The target is a thioesterase domain-containing protein from Inhella, possibly just one domain of it.

Target sequence: MEHVELSIGHPKTGSPCECTVWIVSRHATQAGAEVTWHAKVREAGQAERELSLRHTELMSGAMLLPPEVLAKSLLTQSLS

Starting nanobody, numbered sequentially along the chain: QVQLVESGGGSVQAGGSLRLSCAASGNTSSILIMGWFRQAPGKEREGVAALLVENGEPYYADSVKGRFTVSLDNAKNTVYLQMNSLKPEDTALYYCAALGLDEDSTPEDTTAIDYWGQGTQVTVSA

Backbone model:
Amino acid sequence: MEHVELSIGHPKTGSPCECTVWIVSRHATQAGAEVTWHAKVREAGQAERELSLRHTELMSGAMLLPPEVLAKSLLTQSLS
Amino acid sequence: QVQLVESGGGSVQAGGSLRLSCAASGNTSSILIMGWFRQAPGKEREGVAALLVENGEPYYADSVKGRFTVSLDNAKNTVYLQMNSLKPEDTALYYCAALGLDEDSTPEDTTAIDYWGQGTQVTVSA
């Protein structure tokens, strides 16, 4: 299972969060491909959290950005 | 909801320049990525340039690196595509696109969706 390790600052507190994210599904929909990531977020003094991040895939545009850049952006928004 | 309106397309001779603009309106604070795609007749739509809104970091297709520049004016929620050294193969319908947070997102289940403009034609003659 391929995971991506990310470090982010919590958008509300600035506290460091160590995150593991991975793709759990990728499938076609009427609007194009849809990708679902699962994320685990570890912040000192807090229980580990589990989140889902979903996005449609921009045709060709998603291939311009590394997938982990998009996952990190979504994860930051999820914690906001 | 996010609305995207492109402008700046037109006809130019090879070696010329054009600047495309895309103004975003509506729930613009939800936008994570803005960028440009193009589609020539008989070809699939392809990504041209995009940027991550939070820090302005740009990404380019290899075919346009060094010739095209994507930039963002945060105050106006407007992304630009400066196209220099244009070639006939750059002829296409150019679309502005954005990836933005779905309004139905929750902290546990964050979803982003695509928004697309109507397109603006760029024609480069030999």
């Amino acid at each position: 299972m391929e995971h991506v390790e990310l470090s982010i600052g919590h958008p509300k507190t600035g506290s460091p969060c160590e995150c593991t994210v991975w793709i759990v599904s990728r499938h076609a929909t009427q609007a194009g491909a849809e990708v679902t990531w699962h994320a685990k977020v570890r912040e000192a003094g807090q229980a580990e959290r589990e989140l889902s991040l979903r996005h449609t895939e921009l045709m060709s545009g998603a291939m311009l950005l590394p997938p982990e850049v998009l996952a990190k952006s979504l994860l930051t928004q999820s914690l906001s | 909801q996010v609305q995207l309106v492109e402008s700046g397309g037109g006809s130019v001779q090879a070696g010329g320049s054009l600047r495309l603009s895309c103004a975003a309106s509506g729930n613009t604070s939800s936008i994570l990525i803005m960028g440009w795609f193009r589609q020539a007749p008989g070809k699939e739509r392809e990504g041209v340039a995009a940027l991550l809104v939070e820090n302005g970091e740009p990404y380019y297709a290899d075919s346009v690196k060094g010739r095209f520049t994507v930039s963002l004016d945060n105050a106006k929620n407007t992304v630009y595509l400066q196209m220099n050294s244009l070639k006939p193969e750059d002829t296409a319908l150019y679309y502005c696109a954005a990836l933005g947070l779905d309004e139905d997102s929750t902290p546990e289940d964050t979803t982003a969706i695509d928004y697309w403009g109507q397109g603006t034609q760029v024609t480069v003659s030999a």

All structures and binding effects here come from a computer model, and none was measured.

The first mutant, Y59L with D109R, gave a predicted loss against the starting design, which served as the reference. In CDR2, Tyr59 had covered the target's Leu64, Leu65 and Pro66, whereas leucine reached only Leu65. In CDR3, Asp109 had formed a salt bridge with target Arg54, and arginine put a positive charge beside it instead, probably turning attraction into repulsion.

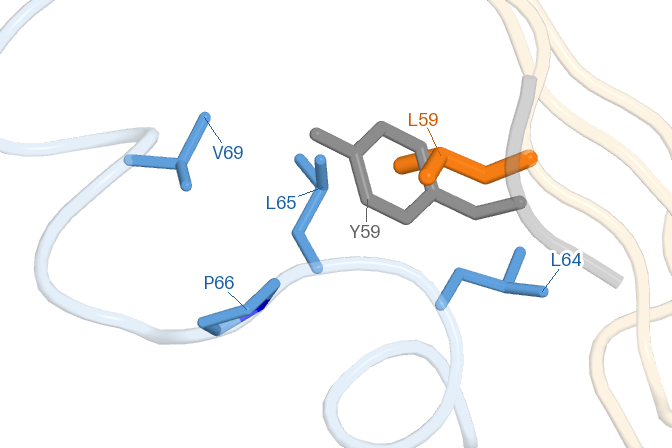
Y59L beside target Leu64, Leu65, Pro66 and Val69, with the old side chain gray, the new one orange and target residues blue. Here and below, any dashes link polar atoms that lie close in one sampled model; a bond that most other predictions lack is treated as absent in the text.

Combining I33V, Y59R and L99Y brought a large predicted loss. The original residues had all made hydrophobic contacts: Ile33 in CDR1 with target Leu65, Tyr59 with the Leu64 to Pro66 loop, and Leu99 in CDR3 with target Leu70. The mutant could not be placed reliably, so there were no new contacts to interpret.

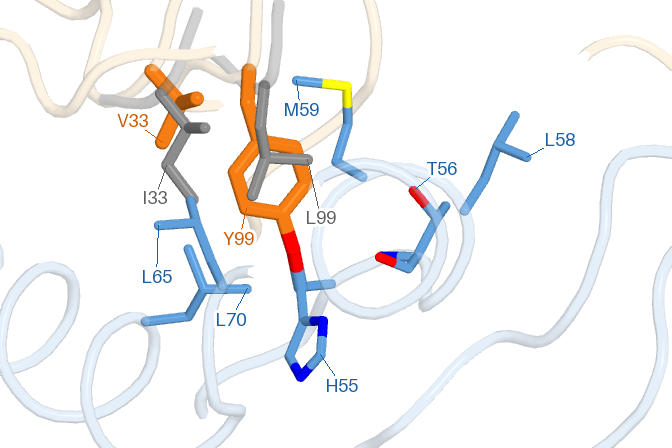
L99Y and I33V near target His55, Thr56, Leu58, Met59, Leu65 and Leu70.

L32S with D109W was predicted to bind worse. Leu32 in CDR1 had rested against Leu74 and Gln77 of the target helix, which the small serine only grazed. Trp109 lay against target Thr36, Ser52 and Arg54 but could not form the salt bridge. Contacts also shifted elsewhere, with binder Leu99 leaving target Leu70.

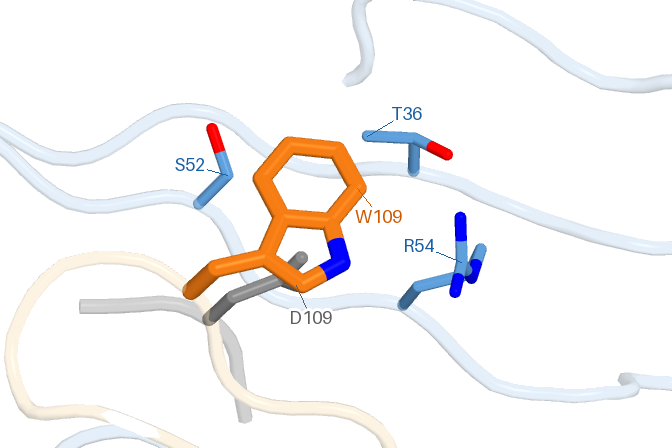
D109W with target Thr36, Ser52 and Arg54.

For L32T plus A98P, the predicted effect was negative. Thr32 kept target Gln77 but lost Leu74, presumably being too short. At the base of CDR3, Ala98 had only brushed target Leu58, and proline made no lasting contact, though it might have constrained the loop.

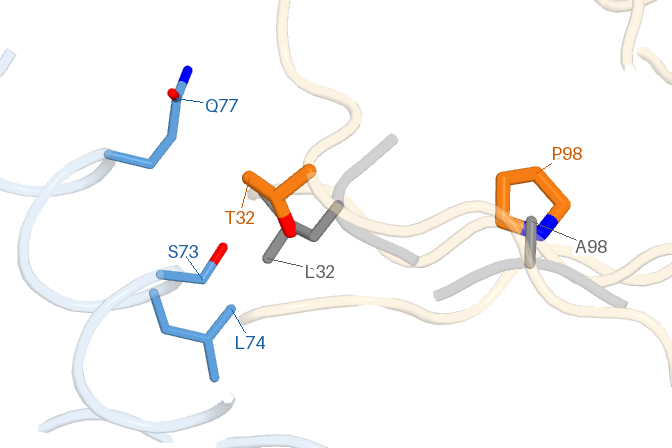
L32T and A98P, with target Ser73, Leu74 and Gln77.

The mutant carrying L32Y, Y59D and T110R was predicted to bind much worse. Thr110 in CDR3 had hydrogen-bonded backbone to backbone with Ser52 and Arg54 of the target strand, while tucking against Ser78. Arginine may be too bulky there, and aspartate is a poor match for the hydrophobic loop that Tyr59 covered, but with no dependable model of the complex these remain guesses.

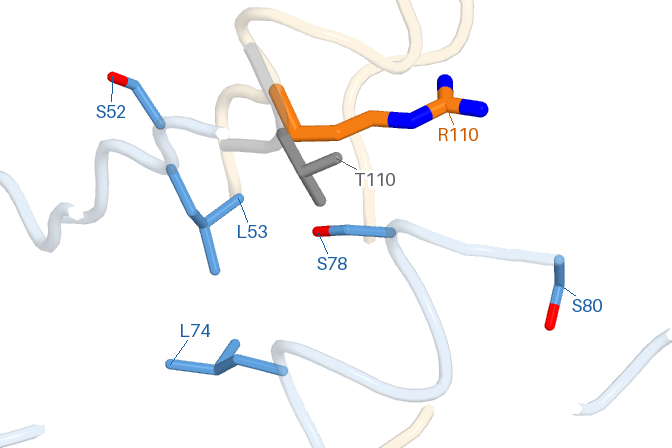
T110R among target Ser52, Leu53, Leu74, Ser78 and Ser80.

A predicted loss followed from L32V, E108I and I113F. Val32, like threonine, held target Gln77 but not Leu74. In CDR3, Ile108 kept the glutamate's backbone pairing with target Ser52 and added packing on Leu51, while position 113 hardly met target Thr56 with either side chain. The shortened residue 32 is a plausible contributor.

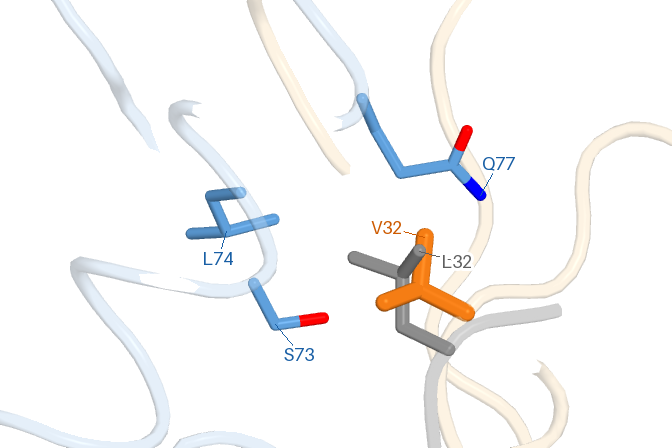
L32V facing target Ser73, Leu74 and Gln77.

D109A, T110S and D114N, all in CDR3, together had a negative predicted effect. Ala109 gave up the salt bridge to target Arg54. Ser110 preserved the strand pairing and hydrogen-bonded to target Ser78. Asn114 stayed against target Leu58 but lacked the aspartate's hydrogen bonds to Thr56 in this mutant.

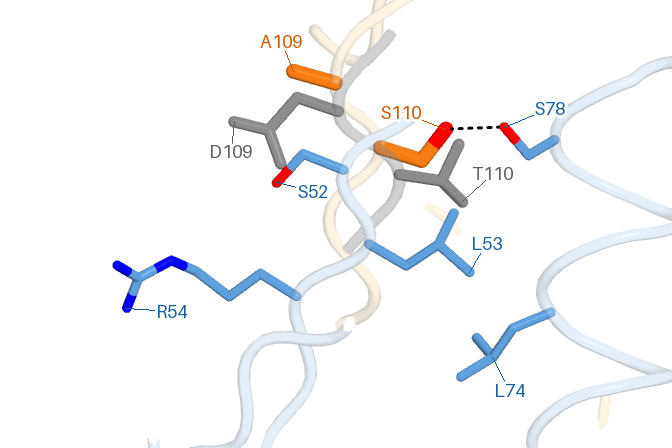
T110S and D109A with target Ser52, Leu53, Arg54, Leu74 and Ser78.

With L32S, Y59V and L99Y, the predicted loss was large. No trustworthy binding arrangement emerged. Shrinking both Leu32 and Tyr59 may have removed too much packing against the target's helix and loop, although the tyrosine at 99 could also have been responsible.

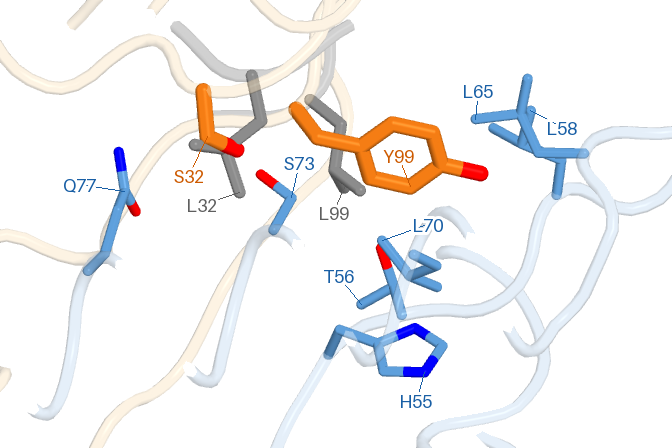
L99Y and L32S near target His55, Thr56, Leu58, Leu65, Leu70, Ser73 and Gln77.

L52I, T111D and A112F produced a predicted gain, and this mutant became the reference. In CDR3, Ala112 had contributed only backbone hydrogen bonds, to target Arg54 and Thr56. Phenylalanine kept the Arg54 pairing and packed against Leu53, His55, Leu74 and Gln77, apparently filling space between the target's strand and helix. Asp111 turned the threonine's hydrogen bond to Arg54 into a salt bridge. Residue 52 in CDR2 remained at the fringe of target Val69 and Ser73. The CDR3 changes look the likelier cause, but neither was tested alone.

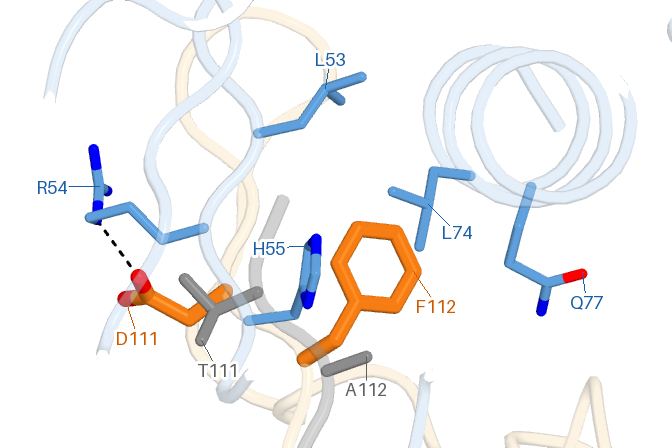
A112F and T111D with target Leu53, Arg54, His55, Leu74 and Gln77.

Adding L32H, P107H and D111Q resulted in a predicted loss. His32 gained hydrogen bonds to target Ser73 and Gln77 but left Leu74, and position 107 in CDR3 stayed peripheral. Gln111 reduced the salt bridge with target Arg54 to a neutral hydrogen bond, and binder Phe112 slipped off target Leu53. The new polar contacts seemingly did not make up for the lost charge and packing.

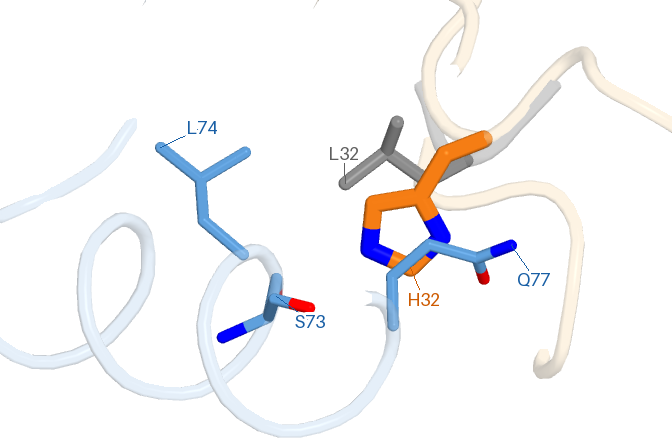
L32H beside target Ser73, Leu74 and Gln77.

The S30K, A98V and D109G mutant was predicted to bind worse. Lys30 in CDR1 only skimmed target Gln77, as serine had, and Val98 scarcely reached target Met59. The clearest change was that Gly109 lost the salt bridge to target Arg54, and it may also have loosened the loop.

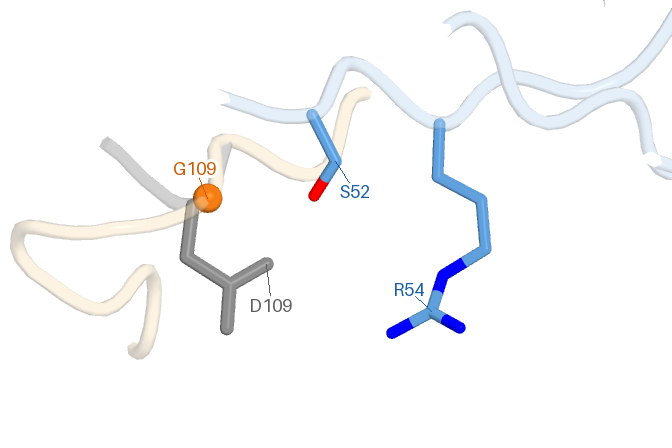
D109G with target Ser52 and Arg54.

For M34V with D114N, the predicted effect was positive, making this the new reference. Asp114 had hydrogen-bonded to target Thr56 and leaned on Met59, whereas Asn114 bonded to the Thr56 backbone and packed on Leu58. Unlike aspartate, an amide can donate a hydrogen bond, which may help here, though D114N had earlier been part of a predicted loss. Residue 34 in CDR1 had no steady target contact before or after, so any contribution was probably indirect.

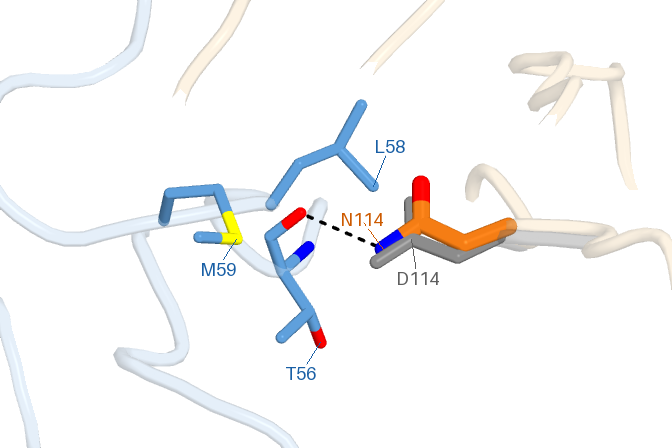
D114N with target Thr56, Leu58 and Met59.

The reversions D111T and N114D gave a predicted loss. Thr111 offered target Arg54 a hydrogen bond in place of a salt bridge, and Asp114 merely rested on target Thr56, without the asparagine's backbone bond or Leu58 contact. Val34 was still present, so it could not secure the predicted gain without these residues.

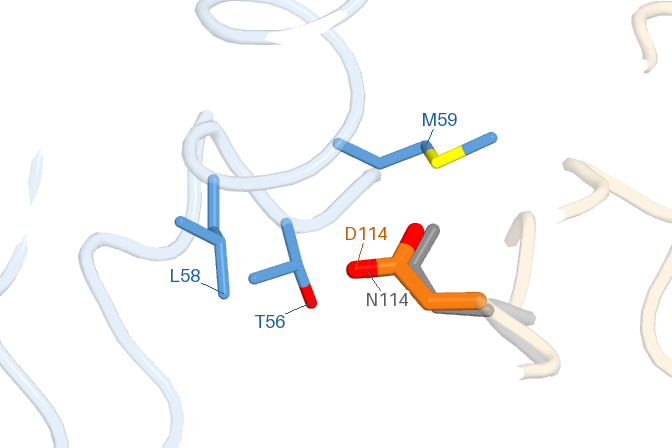
N114D with target Thr56, Leu58 and Met59.

D109E paired with N114S was predicted to bind worse. Glu109 kept the negative charge yet made no salt bridge with target Arg54, suggesting that side-chain length matters too. Ser114 touched target Thr56 but lost the hydrogen bond and Leu58. A salt bridge that binder Glu108 made with target Arg49 in the reference also disappeared.

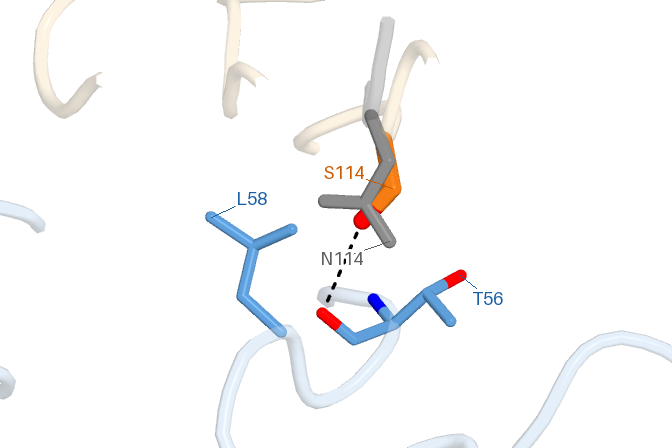
N114S with target Thr56 and Leu58.

Substituting E108L, D109H and D111Y had a negative predicted effect. Leu108 retained its backbone pairing with target Ser52 but lost Arg49 and Leu51. His109 made little contact, and Tyr111 only lay against target Arg54. The salt bridges from this acidic stretch of CDR3 were all gone, which probably explains the result.

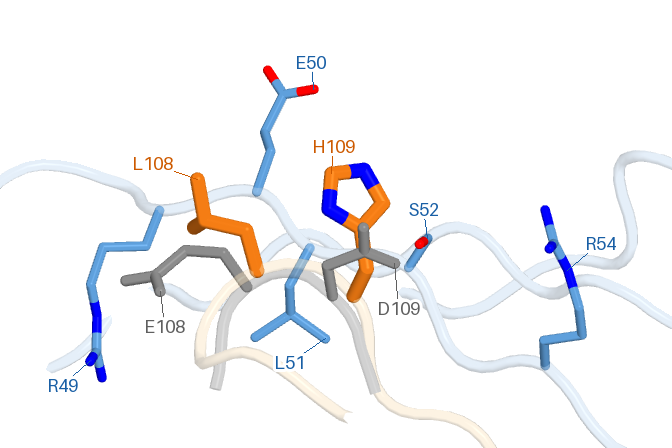
E108L and D109H along target Arg49, Glu50, Leu51, Ser52 and Arg54.

S29R, S30K and Y59P led to a large predicted loss. The CDR1 serines had only brushed target Gln77, and their basic replacements found no stable partner. Tyr59 in the reference spanned target Leu64, Leu65, Pro66 and Val69, while proline kept only the leucines and may have distorted the binder's backbone. The Glu108 bridge to target Arg49 was lost as well.

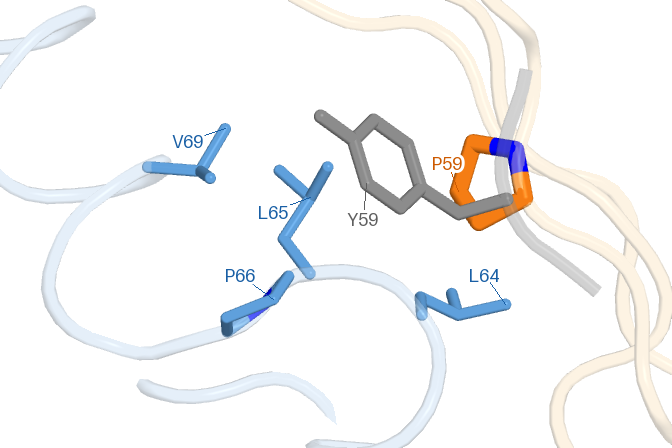
Y59P with target Leu64, Leu65, Pro66 and Val69.

The mutant with I52L, D109W and N114L was predicted to bind far worse. Ile52 had come to pack on target Leu65 in the reference, and leucine lost that contact. Trp109 again traded the salt bridge for packing on target Thr36, Ser52 and Arg54. Leu114 kept target Leu58, but its side chain could not hydrogen-bond to Thr56. These changes may have added up.

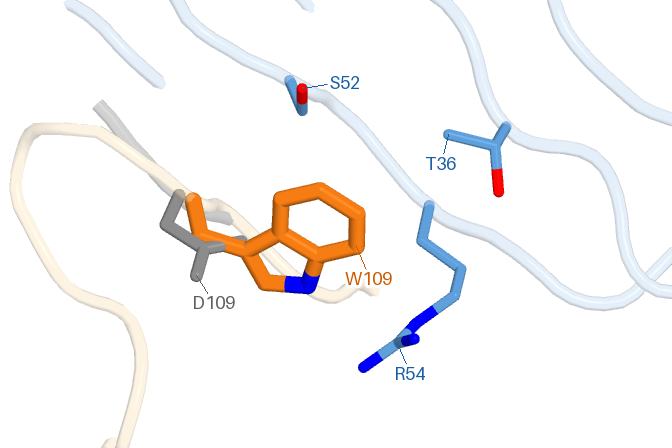
D109W against target Thr36, Ser52 and Arg54.

For S30Y with P107L, the model predicted a loss. Both positions had little target contact before or after, yet the salt bridges from binder Glu108 and Asp109 to target Arg49 and Arg54 vanished. Pro107 may help hold its acidic neighbors in position.

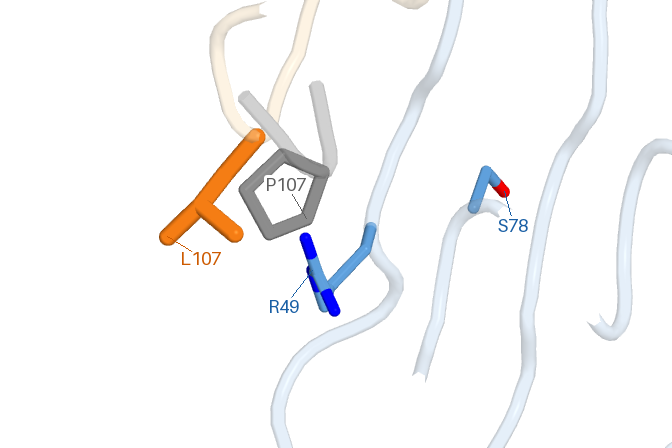
P107L near target Arg49 and Ser78.

I52M with P107L showed a large predicted loss. Met52 kept target Leu65 and added Val69, while Leu107 stayed at the edge of target Arg49 and Leu51. The contacts do not explain this result.

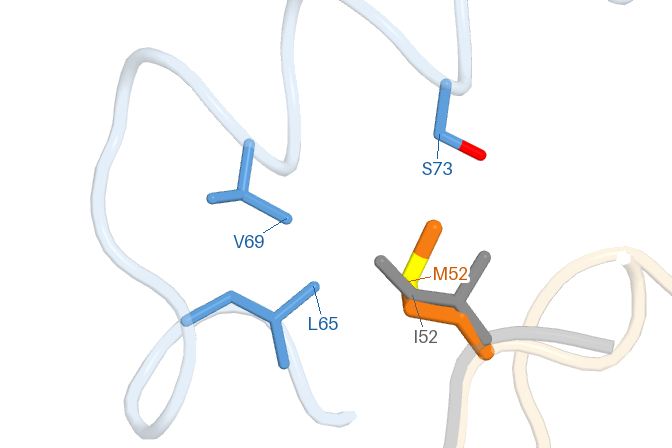
I52M with target Leu65, Val69 and Ser73.

The best design overall carried M34V, L52I, T111D, A112F and D114N. It was predicted to bind better than the start, with moderate confidence in the modelled interface.

Final sequence: QVQLVESGGGSVQAGGSLRLSCAASGNTSSILIVGWFRQAPGKEREGVAALIVENGEPYYADSVKGRFTVSLDNAKNTVYLQMNSLKPEDTALYYCAALGLDEDSTPEDTDFINYWGQGTQVTVSA

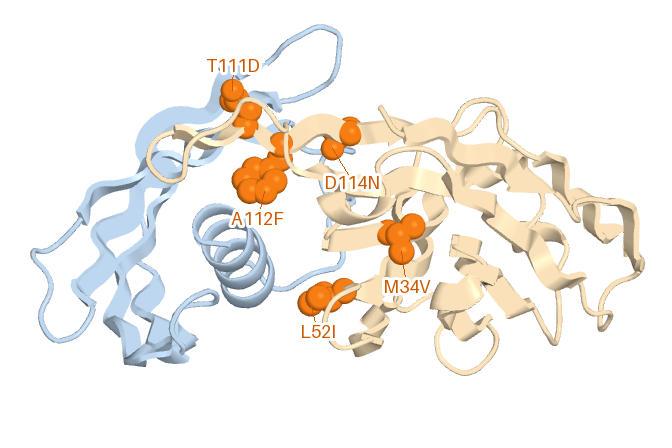
The final complex, with the target pale blue, the binder pale orange and side chains that differ from the start as orange spheres.

The predictions favor a CDR3 that pairs with the target strand through the backbone of residues 108, 110 and 112 and presents acidic side chains to its arginines: Glu108 for Arg49, and Asp109 and Asp111 for Arg54. They also favor a large aromatic at 112, between the target's strand and helix, and asparagine at 114, beside target Thr56 and Leu58. Around that core, the preferred contacts are mostly hydrophobic. Binder Leu32 and Leu101 meet the helix, Ile33, Ile52 and Tyr59 cover the patch around target Leu65, and framework Phe37 and Trp116 sit on target Leu58.

The changes to avoid are a positive charge near target Arg54, a smaller or polar residue at binder position 32, and replacement of Tyr59, Pro107 or Asp109, even by glutamate in the last case. Every mutant combined substitutions, so these preferences are inferences from recurring patterns in the predictions.